# Minibinder design against an R3H domain-containing protein

The surface covered by the binder was mostly helical: a stretch rich in leucine, isoleucine and methionine, a tryptophan on a nearby loop, and a more polar region bearing arginines and a histidine. It belonged to an R3H domain-containing protein from Candidatus Woykebacteria, and the sequence used may represent only one domain.

Target sequence: MAAEKPNEKIEKEAQDLIAELIKMLGIEAKAQVTVSSELIKIDIDGQDLGLLIGRRGENIESLQLLLGLILNKKLSGDTWQPVLIDVGGWRKAQEESLRSLVERQVAKLSAGRGWVELPPMPPAQRRVVHVLVSEHKGLESESTGEEPNRFVVIKSVGKG

The minibinder had 63 residues, arranged as two helices joined by a loop.

Starting sequence: DPWAEFFALVDEAVPDVGEAVDHYVDDLDDGDPERRRRYVEALVDNALRMFRMREERAERRRQ

Modelled complex:
Amino acid sequence: MAAEKPNEKIEKEAQDLIAELIKMLGIEAKAQVTVSSELIKIDIDGQDLGLLIGRRGENIESLQLLLGLILNKKLSGDTWQPVLIDVGGWRKAQEESLRSLVERQVAKLSAGRGWVELPPMPPAQRRVVHVLVSEHKGLESESTGEEPNRFVVIKSVGKG
Amino acid sequence: DPWAEFFALVDEAVPDVGEAVDHYVDDLDDGDPERRRRYVEALVDNALRMFRMREERAERRRQ
């Protein structure tokens, strides 16, 4: 019971901060904050959300990091509290899009190629790709290159 | 001035970016701490750019 006061304080601070940032960005949106044991989740919905996401999610990742830095400084806790922002269900749509991309590229391996290169993408998306590739027997993946041009290579394992 | 207050909060928090690298970007697909640091710093710069662009638009509306 006493631990819920810290979660309620965290929720209030996060809600106040994200509401102010949305106002400053001039976006018509509302945020819902959910605090669990090790995560501050912020779900944003509203209008013209594309600016919050950015071309490949670069803006949502940036906002997520910035909020994490500010909140953790304000809360002065002993434990770092990670922040996760989602905008209009974008992360689920992103996973579905990345799954389609992986399936298309994996098909090229079946057509006789030994490896394929995916387009450059941010680390969070590359992590999703690595997980998706791990679901396929006989395939492996690795990241190569430097940001912002770092990309995933998918290749066949052990089969000449 | 809410803009000045916001950027002051950022200035106080940015020195903690090293800690953020260890926790926030633990989903990165390699263990190169220098690459992680550069990526995190680039994200901070992008966030600041977003808010500075809005600050500039707000100033233009007053003119």
């Amino acid at each position: 019971m006493a631990a819920e006061k810290p979660n309620e304080k965290i929720e209030k601070e996060a809600q106040d901060l994200i509401a102010e940032l949305i106002k400053m960005l001039g976006i018509e949106a509302k945020a819902q904050v959910t605090v669990s044991s090790e995560l501050i989740k912020i779900d944003i919905d509203g209008q013209d959300l594309g600016l919050l996401i950015g071309r490949r999610g670069e803006n949502i990742e940036s906002l997520q990091l910035l909020l994490g830095l500010i909140l953790n400084k304000k809360l002065s806790g002993d434990t770092w509290q990670p922040v996760l922002i989602d905008v209009g269900g974008w992360r689920k749509a992103q996973e579905e899009s990345l799954r389609s991309l992986v399936e298309r590229q994996v098909a090229k391996l079946s057509a006789g190629r030994g490896w394929v290169e995916l387009p450059p993408m941010p680390p969070a998306q590359r992590r999703v790709v690595h997980v998706l590739v791990s679901e396929h027997k006989g395939l492996e993946s690795e990241s190569t290159g430097e940001e912002p041009n770092r990309f995933v290579v998918i290749k066949s394992v052990g089969k000449g | 001035d809410p803009w000045a207050e916001f950027f002051a909060l950022v200035d106080e928090a940015v020195p903690d970016v090293g800690e953020a690298v260890d926790h926030y970007v633990d989903d990165l697909d390699d263990g190169d701490p220098e690459r992680r640091r550069r990526y995190v710093e680039a994200l901070v710069d992008n966030a600041l750019r977003m808010f500075r662009m809005r600050e500039e638009r707000a100033e233009r509306r007053r003119q």

All structures were predicted, and every change in binding was a model's estimate from those structures, with nothing measured. Each variant was compared with the parent sequence, meaning the best design up to that point. Mutations always refer to the binder.

## The two helices on the hydrophobic surface

The first variant combined L43N and A47V in helix 2. Leu43 had rested against the target's Glu61, Ser62 and Leu65, and Ala47 against Ser62 and Leu66. The predicted effect was strongly negative. Asn43 hydrogen-bonded to Ser62 but lost Glu61, and Val47 kept the alanine's partners, while the binder as a whole shifted. Lost hydrophobic surface at 43, crowding at 47, or both could have been responsible.

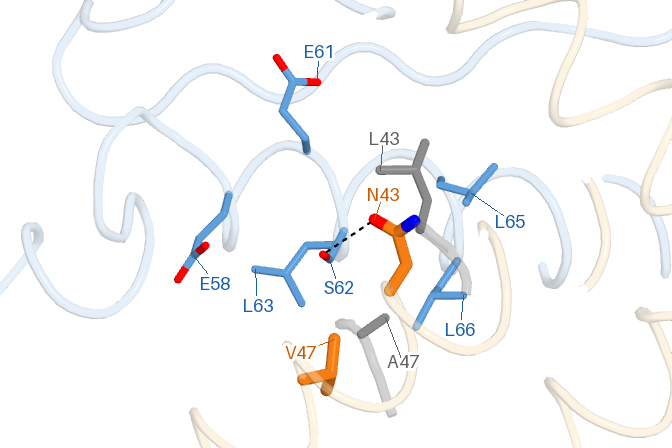
L43N and A47V beside target Glu61, Ser62, Leu65 and Leu66, with old side chains in gray, new ones in orange and target residues in blue. Here and below, any dashes link polar atoms that lie close in one sampled model; the discussion ignores those that don't recur across predictions.

F6Q replaced a helix 1 ring that lay on the target's Leu21, Met24 and Leu66. It had a large negative predicted effect. Gln6 left those residues for Leu17 and Ile70 and formed a hydrogen bond with Lys74. A polar amide was probably a poor cover for the hydrophobic patch.

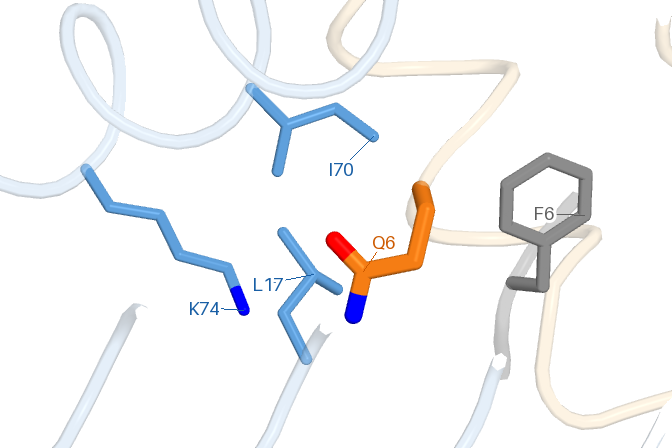
F6Q near target Leu17, Ile70 and Lys74, with the old binder overlaid on the new pose.

A13L and H23M came together in helix 1, where Ala13 had touched the target's Leu69 and Ile70, and His23 its Trp80. The prediction was negative by a wide margin. Both new side chains kept those partners, and Leu13 also reached Lys73, but binder Asp29 lost its hydrogen bond to target His130. The local contacts did not explain the size of the drop.

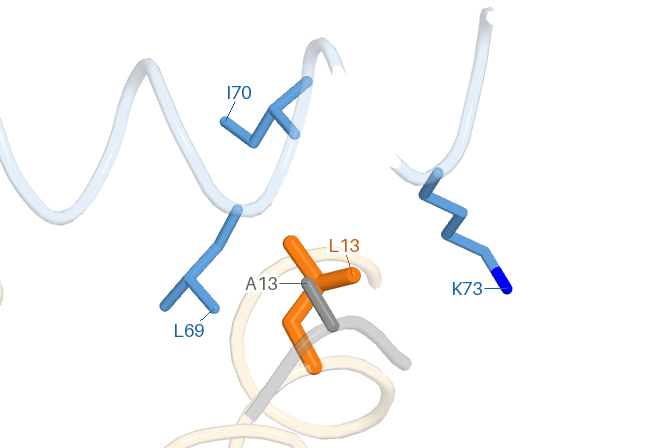
A13L beside target Leu69, Ile70 and Lys73.

A47V was then made alone, enlarging the methyl group that faced the target's Ser62 and Leu66. Its predicted effect was strongly negative. Val47 added a contact with Leu63, but the binder moved, and its Asp29 lost a salt bridge to target Arg126 and the hydrogen bond to His130. The helix probably sat too close to the target to accommodate a branched side chain. This mutation could therefore account for the first variant's result without any contribution from L43N.

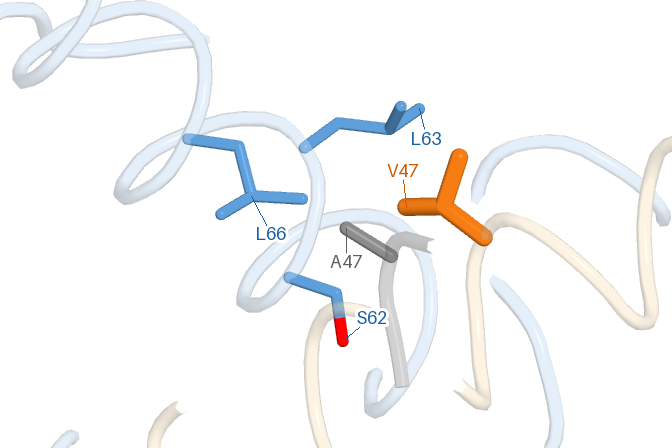
A47V against target Ser62, Leu63 and Leu66.

## The Trp80 edge and the binder loop

D16L removed a helix 1 salt bridge to the target's Lys73, and the accompanying L28R replaced a loop leucine that touched its Pro123. Together they had a positive predicted effect, and the variant became the parent sequence. Leu16 lay against Asn72, Lys73 and Trp80, while Arg28 met His130 and hydrogen-bonded to the backbone of Ser141. Leucine plausibly suited the tryptophan ring and the lysine's hydrocarbon stem, and arginine the more polar site, but their contributions were not separated.

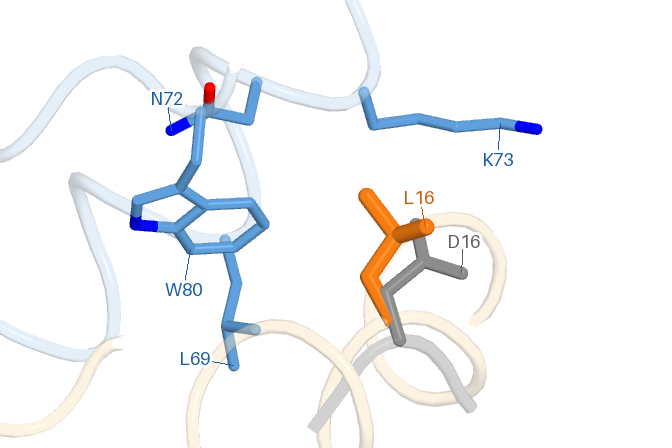
D16L among target Leu69, Asn72, Lys73 and Trp80.

The next variant carried E12I and D27Y. Glu12 in helix 1 had only grazed the target's Lys73. Asp27 in the loop had contacted Pro123, Arg126 and Arg127, with a salt bridge to Arg126 and a hydrogen bond to Ser143. The predicted effect was heavily negative. The model could not place this binder reliably, so no new contacts could be read. Removing an acid beside two arginines was a plausible cause, although E12I could not be excluded.

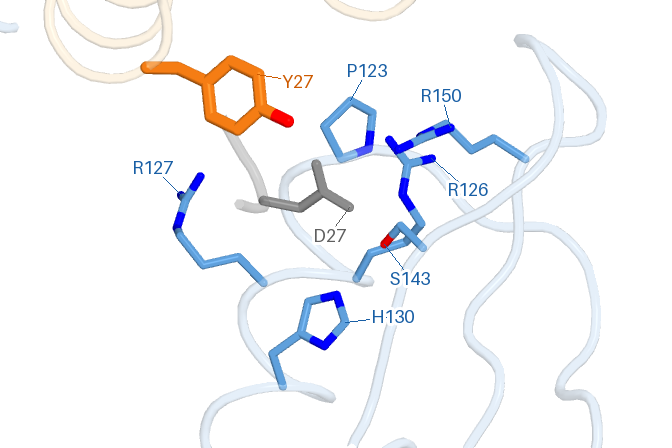
D27Y near target Pro123, Arg126, Arg127 and Ser143, with the variant superimposed on the earlier design's pose.

## Around the target's Met24 and Leu25

F6L put an aliphatic side chain in place of the ring touching the target's Leu21, Met24 and Leu66. The predicted effect was neutral, and the parent sequence kept Phe6. Leu6 held Leu21 and Met24 but not Leu66, and binder Leu9 gained a contact with Ile70. Unlike glutamine, leucine apparently supplied enough hydrophobic bulk.

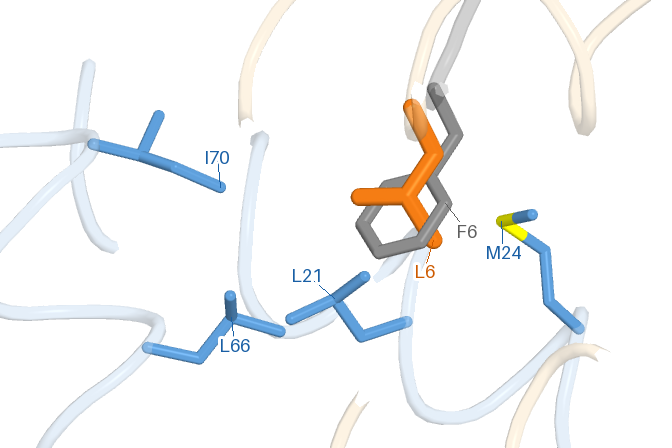
F6L with target Leu21, Met24, Leu66 and Ile70.

Near the start of helix 1, W3F shrank an aromatic residue that leaned on the target's Met24. Predicted binding hardly changed, so Trp3 stayed. Phe3 made the same contact, suggesting that the smaller ring was sufficient.

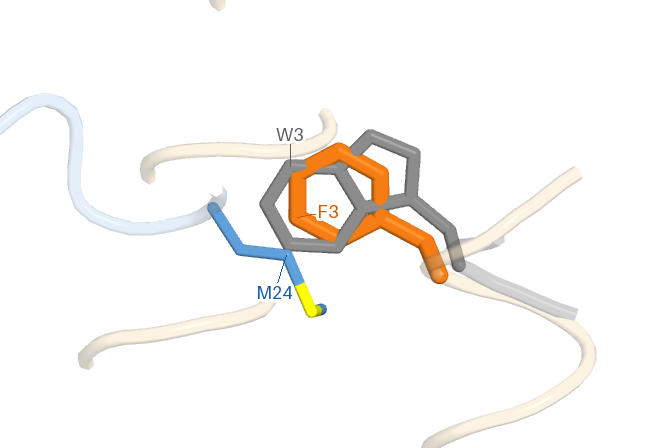
W3F next to target Met24.

R35E and M50L both altered helix 2. Arg35 had lain against the target's like-charged Arg150, and Met50 against Asn59 and Leu63. The pair was neutral in the prediction and was not carried forward. Glu35 ended up near Glu146, probably exchanging one repulsion for another. Leu50 kept Leu63 and traded Asn59 for Leu25 and Leu51. Either both changes mattered little or their effects cancelled.

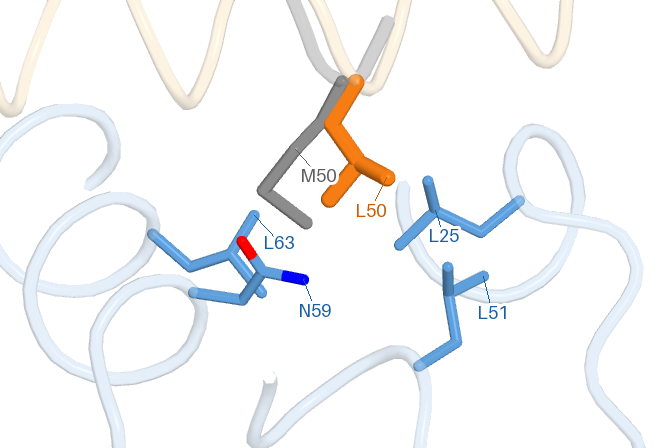
M50L among target Leu25, Leu51, Asn59 and Leu63.

F6M was paired with A20I in helix 1. Phe6 had covered the target's Leu21, Met24 and Leu66, and Ala20 had touched Trp80. A large negative predicted effect followed. Met6 retained only Leu21, whereas Ile20 added Leu65 and Leu69, and binder residues 13 and 16 both lost contact with Lys73. Poorer coverage by the flexible methionine, or displacement of the helix by isoleucine, might explain the result.

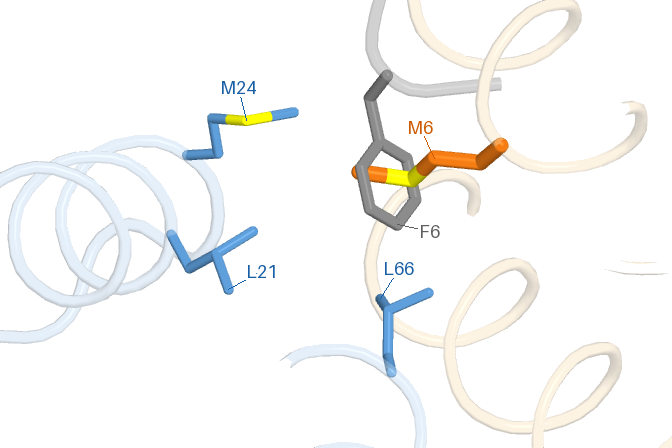
F6M by target Leu21, Met24 and Leu66, with the old binder overlaid on the new pose.

## Facing the target's Leu65 and Leu66

V40G removed a helix 2 side chain that sat against the target's Leu65. The predicted effect was positive, and Gly40 joined Leu16 and Arg28 in the parent sequence. Glycine scarcely reached Leu65, but binder Ala20 gained Leu69, and Arg28 formed hydrogen bonds to the backbones of His130 and Ser143. Some helix 1 contacts were lost. Although glycine usually destabilizes a helix, removing bulk here may have let the binder settle more favorably.

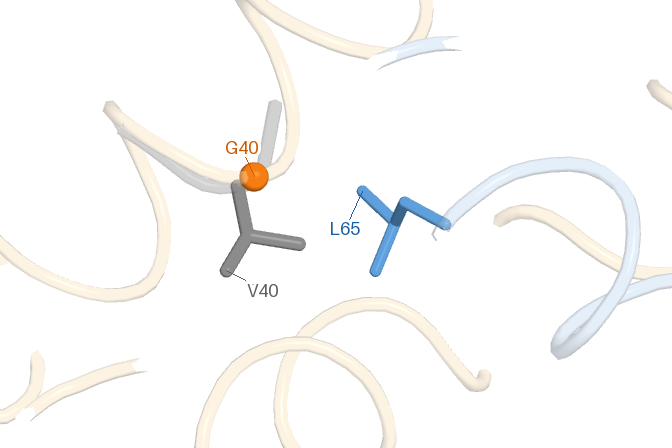
V40G opposite target Leu65.

F6V shortened the side chain spanning the target's Leu21, Met24 and Leu66. Here the predicted effect was negative. Val6 touched only Met24. Given that leucine had been tolerated, the position seemed to need suitable reach and shape as well as hydrophobicity.

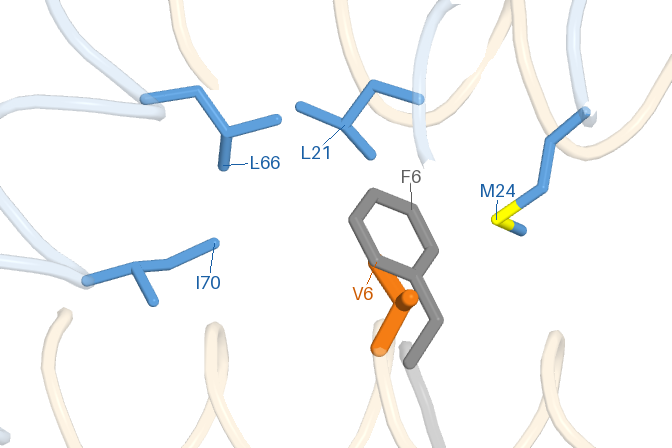
F6V with target Leu21, Met24, Leu66 and Ile70.

## The rim of the interface

L9E introduced an acid at a helix 1 position that had no consistent target contact in the parent sequence. The outcome was neutral for predicted binding, and Leu9 was retained. Glu9 lay against the target's Ile70 and formed a salt bridge with Lys74. Exposed ion pairs often add little because water competes for both charges, which may have applied here.

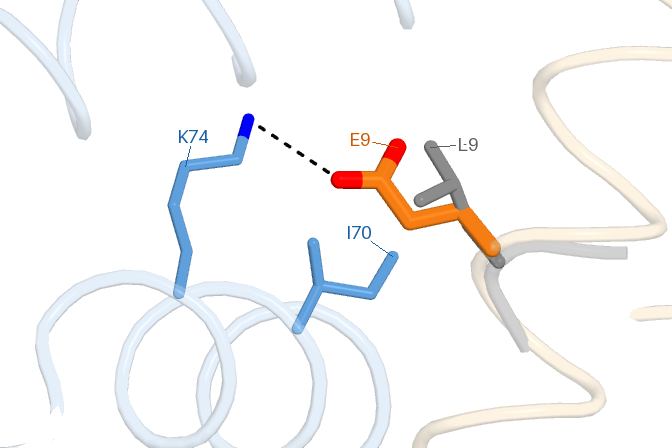
L9E beside target Ile70 and Lys74.

In the loop, D30G removed an aspartate that by then had no lasting partner on the target. It made no appreciable difference to the prediction and was not adopted. Gly30 only brushed the target's Arg150, consistent with a position that contributed little.

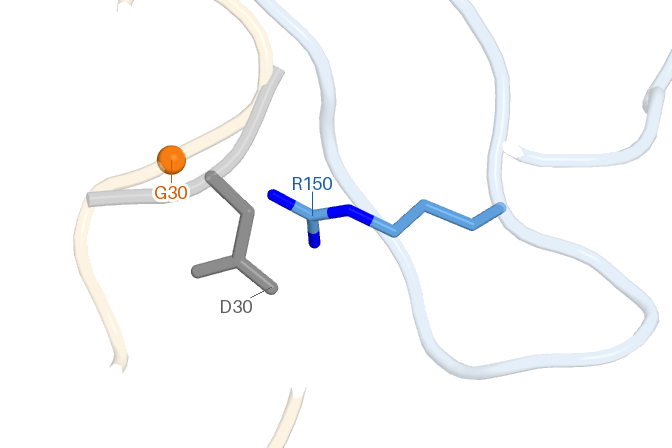
D30G near target Arg150.

E19R reversed the charge of a helix 1 residue resting on the target's Trp80. The predicted effect was negligible, leaving the parent sequence unchanged. Arg19 also rested on Trp80, so the contact probably depended more on the side chain's hydrocarbon portion than on its charge.

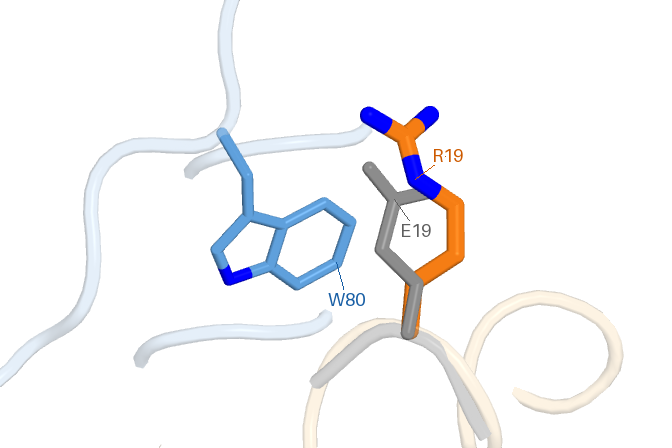
E19R against target Trp80.

## The patch between the target's Leu21 and Leu63

F51T replaced a helix 2 ring that contacted the target's Leu21, Met24, Leu25, Leu63 and Leu66. Its predicted effect was negative. Thr51 made only marginal contact with Leu21 and Leu25, and binder Arg54 lost its hydrogen bond to the Leu25 backbone. The small, polar side chain probably left much of this hydrophobic site unfilled.

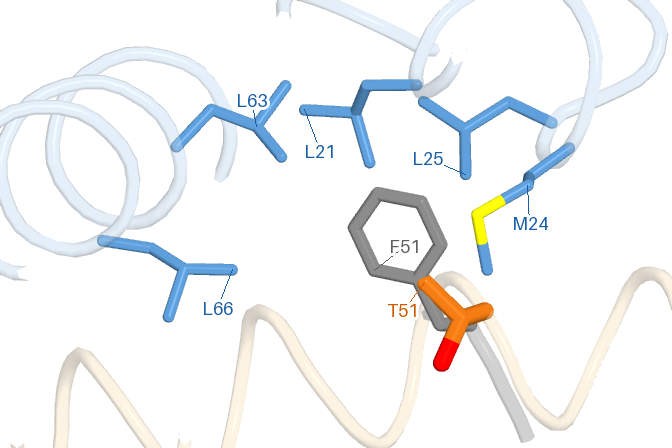
F51T among target Leu21, Met24, Leu25, Leu63 and Leu66.

## The interface as a whole

The best design was the V40G variant, which also carried D16L and L28R. Its interface was modelled with confidence, and the net predicted effect relative to the start was positive.

Final sequence: DPWAEFFALVDEAVPLVGEAVDHYVDDRDDGDPERRRRYGEALVDNALRMFRMREERAERRRQ

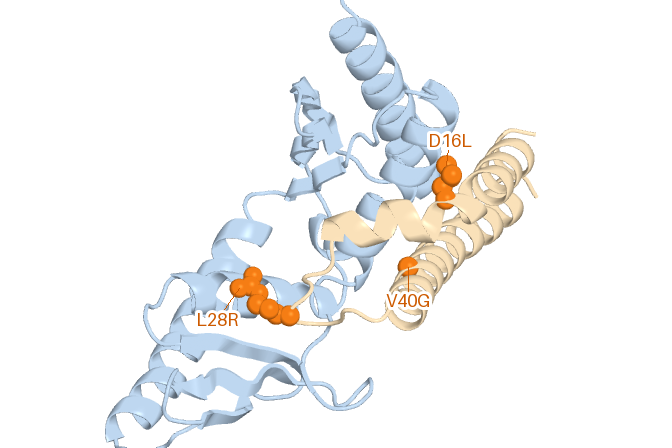
The final complex, with the target in pale blue, the binder in pale orange and side chains that differ from the start as orange spheres.

The predictions favored large hydrophobic side chains at binder positions 6 and 51, covering the target's Leu21, Met24 and Leu66. Phenylalanine served at both, and leucine was tolerated at 6. Where helix 2 ran along the target's Ser62, Leu65 and Leu66, they favored small residues: alanine at 47 and glycine at 40. Leu16 beside target Trp80 and Arg28 beside target His130 were favored as a pair. The best design also kept a loop aspartate, Asp29, against target Arg126, although its value was never tested alone. Positions 3, 9, 19 and 30 accepted the substitutions tried without predicted gain.

The changes to avoid, according to the predictions, were short or polar residues at 6 and 51 and added bulk at 47. Enlarging Ala13 or Ala20 and replacing Asp27 also looked risky, though each was seen only alongside another mutation.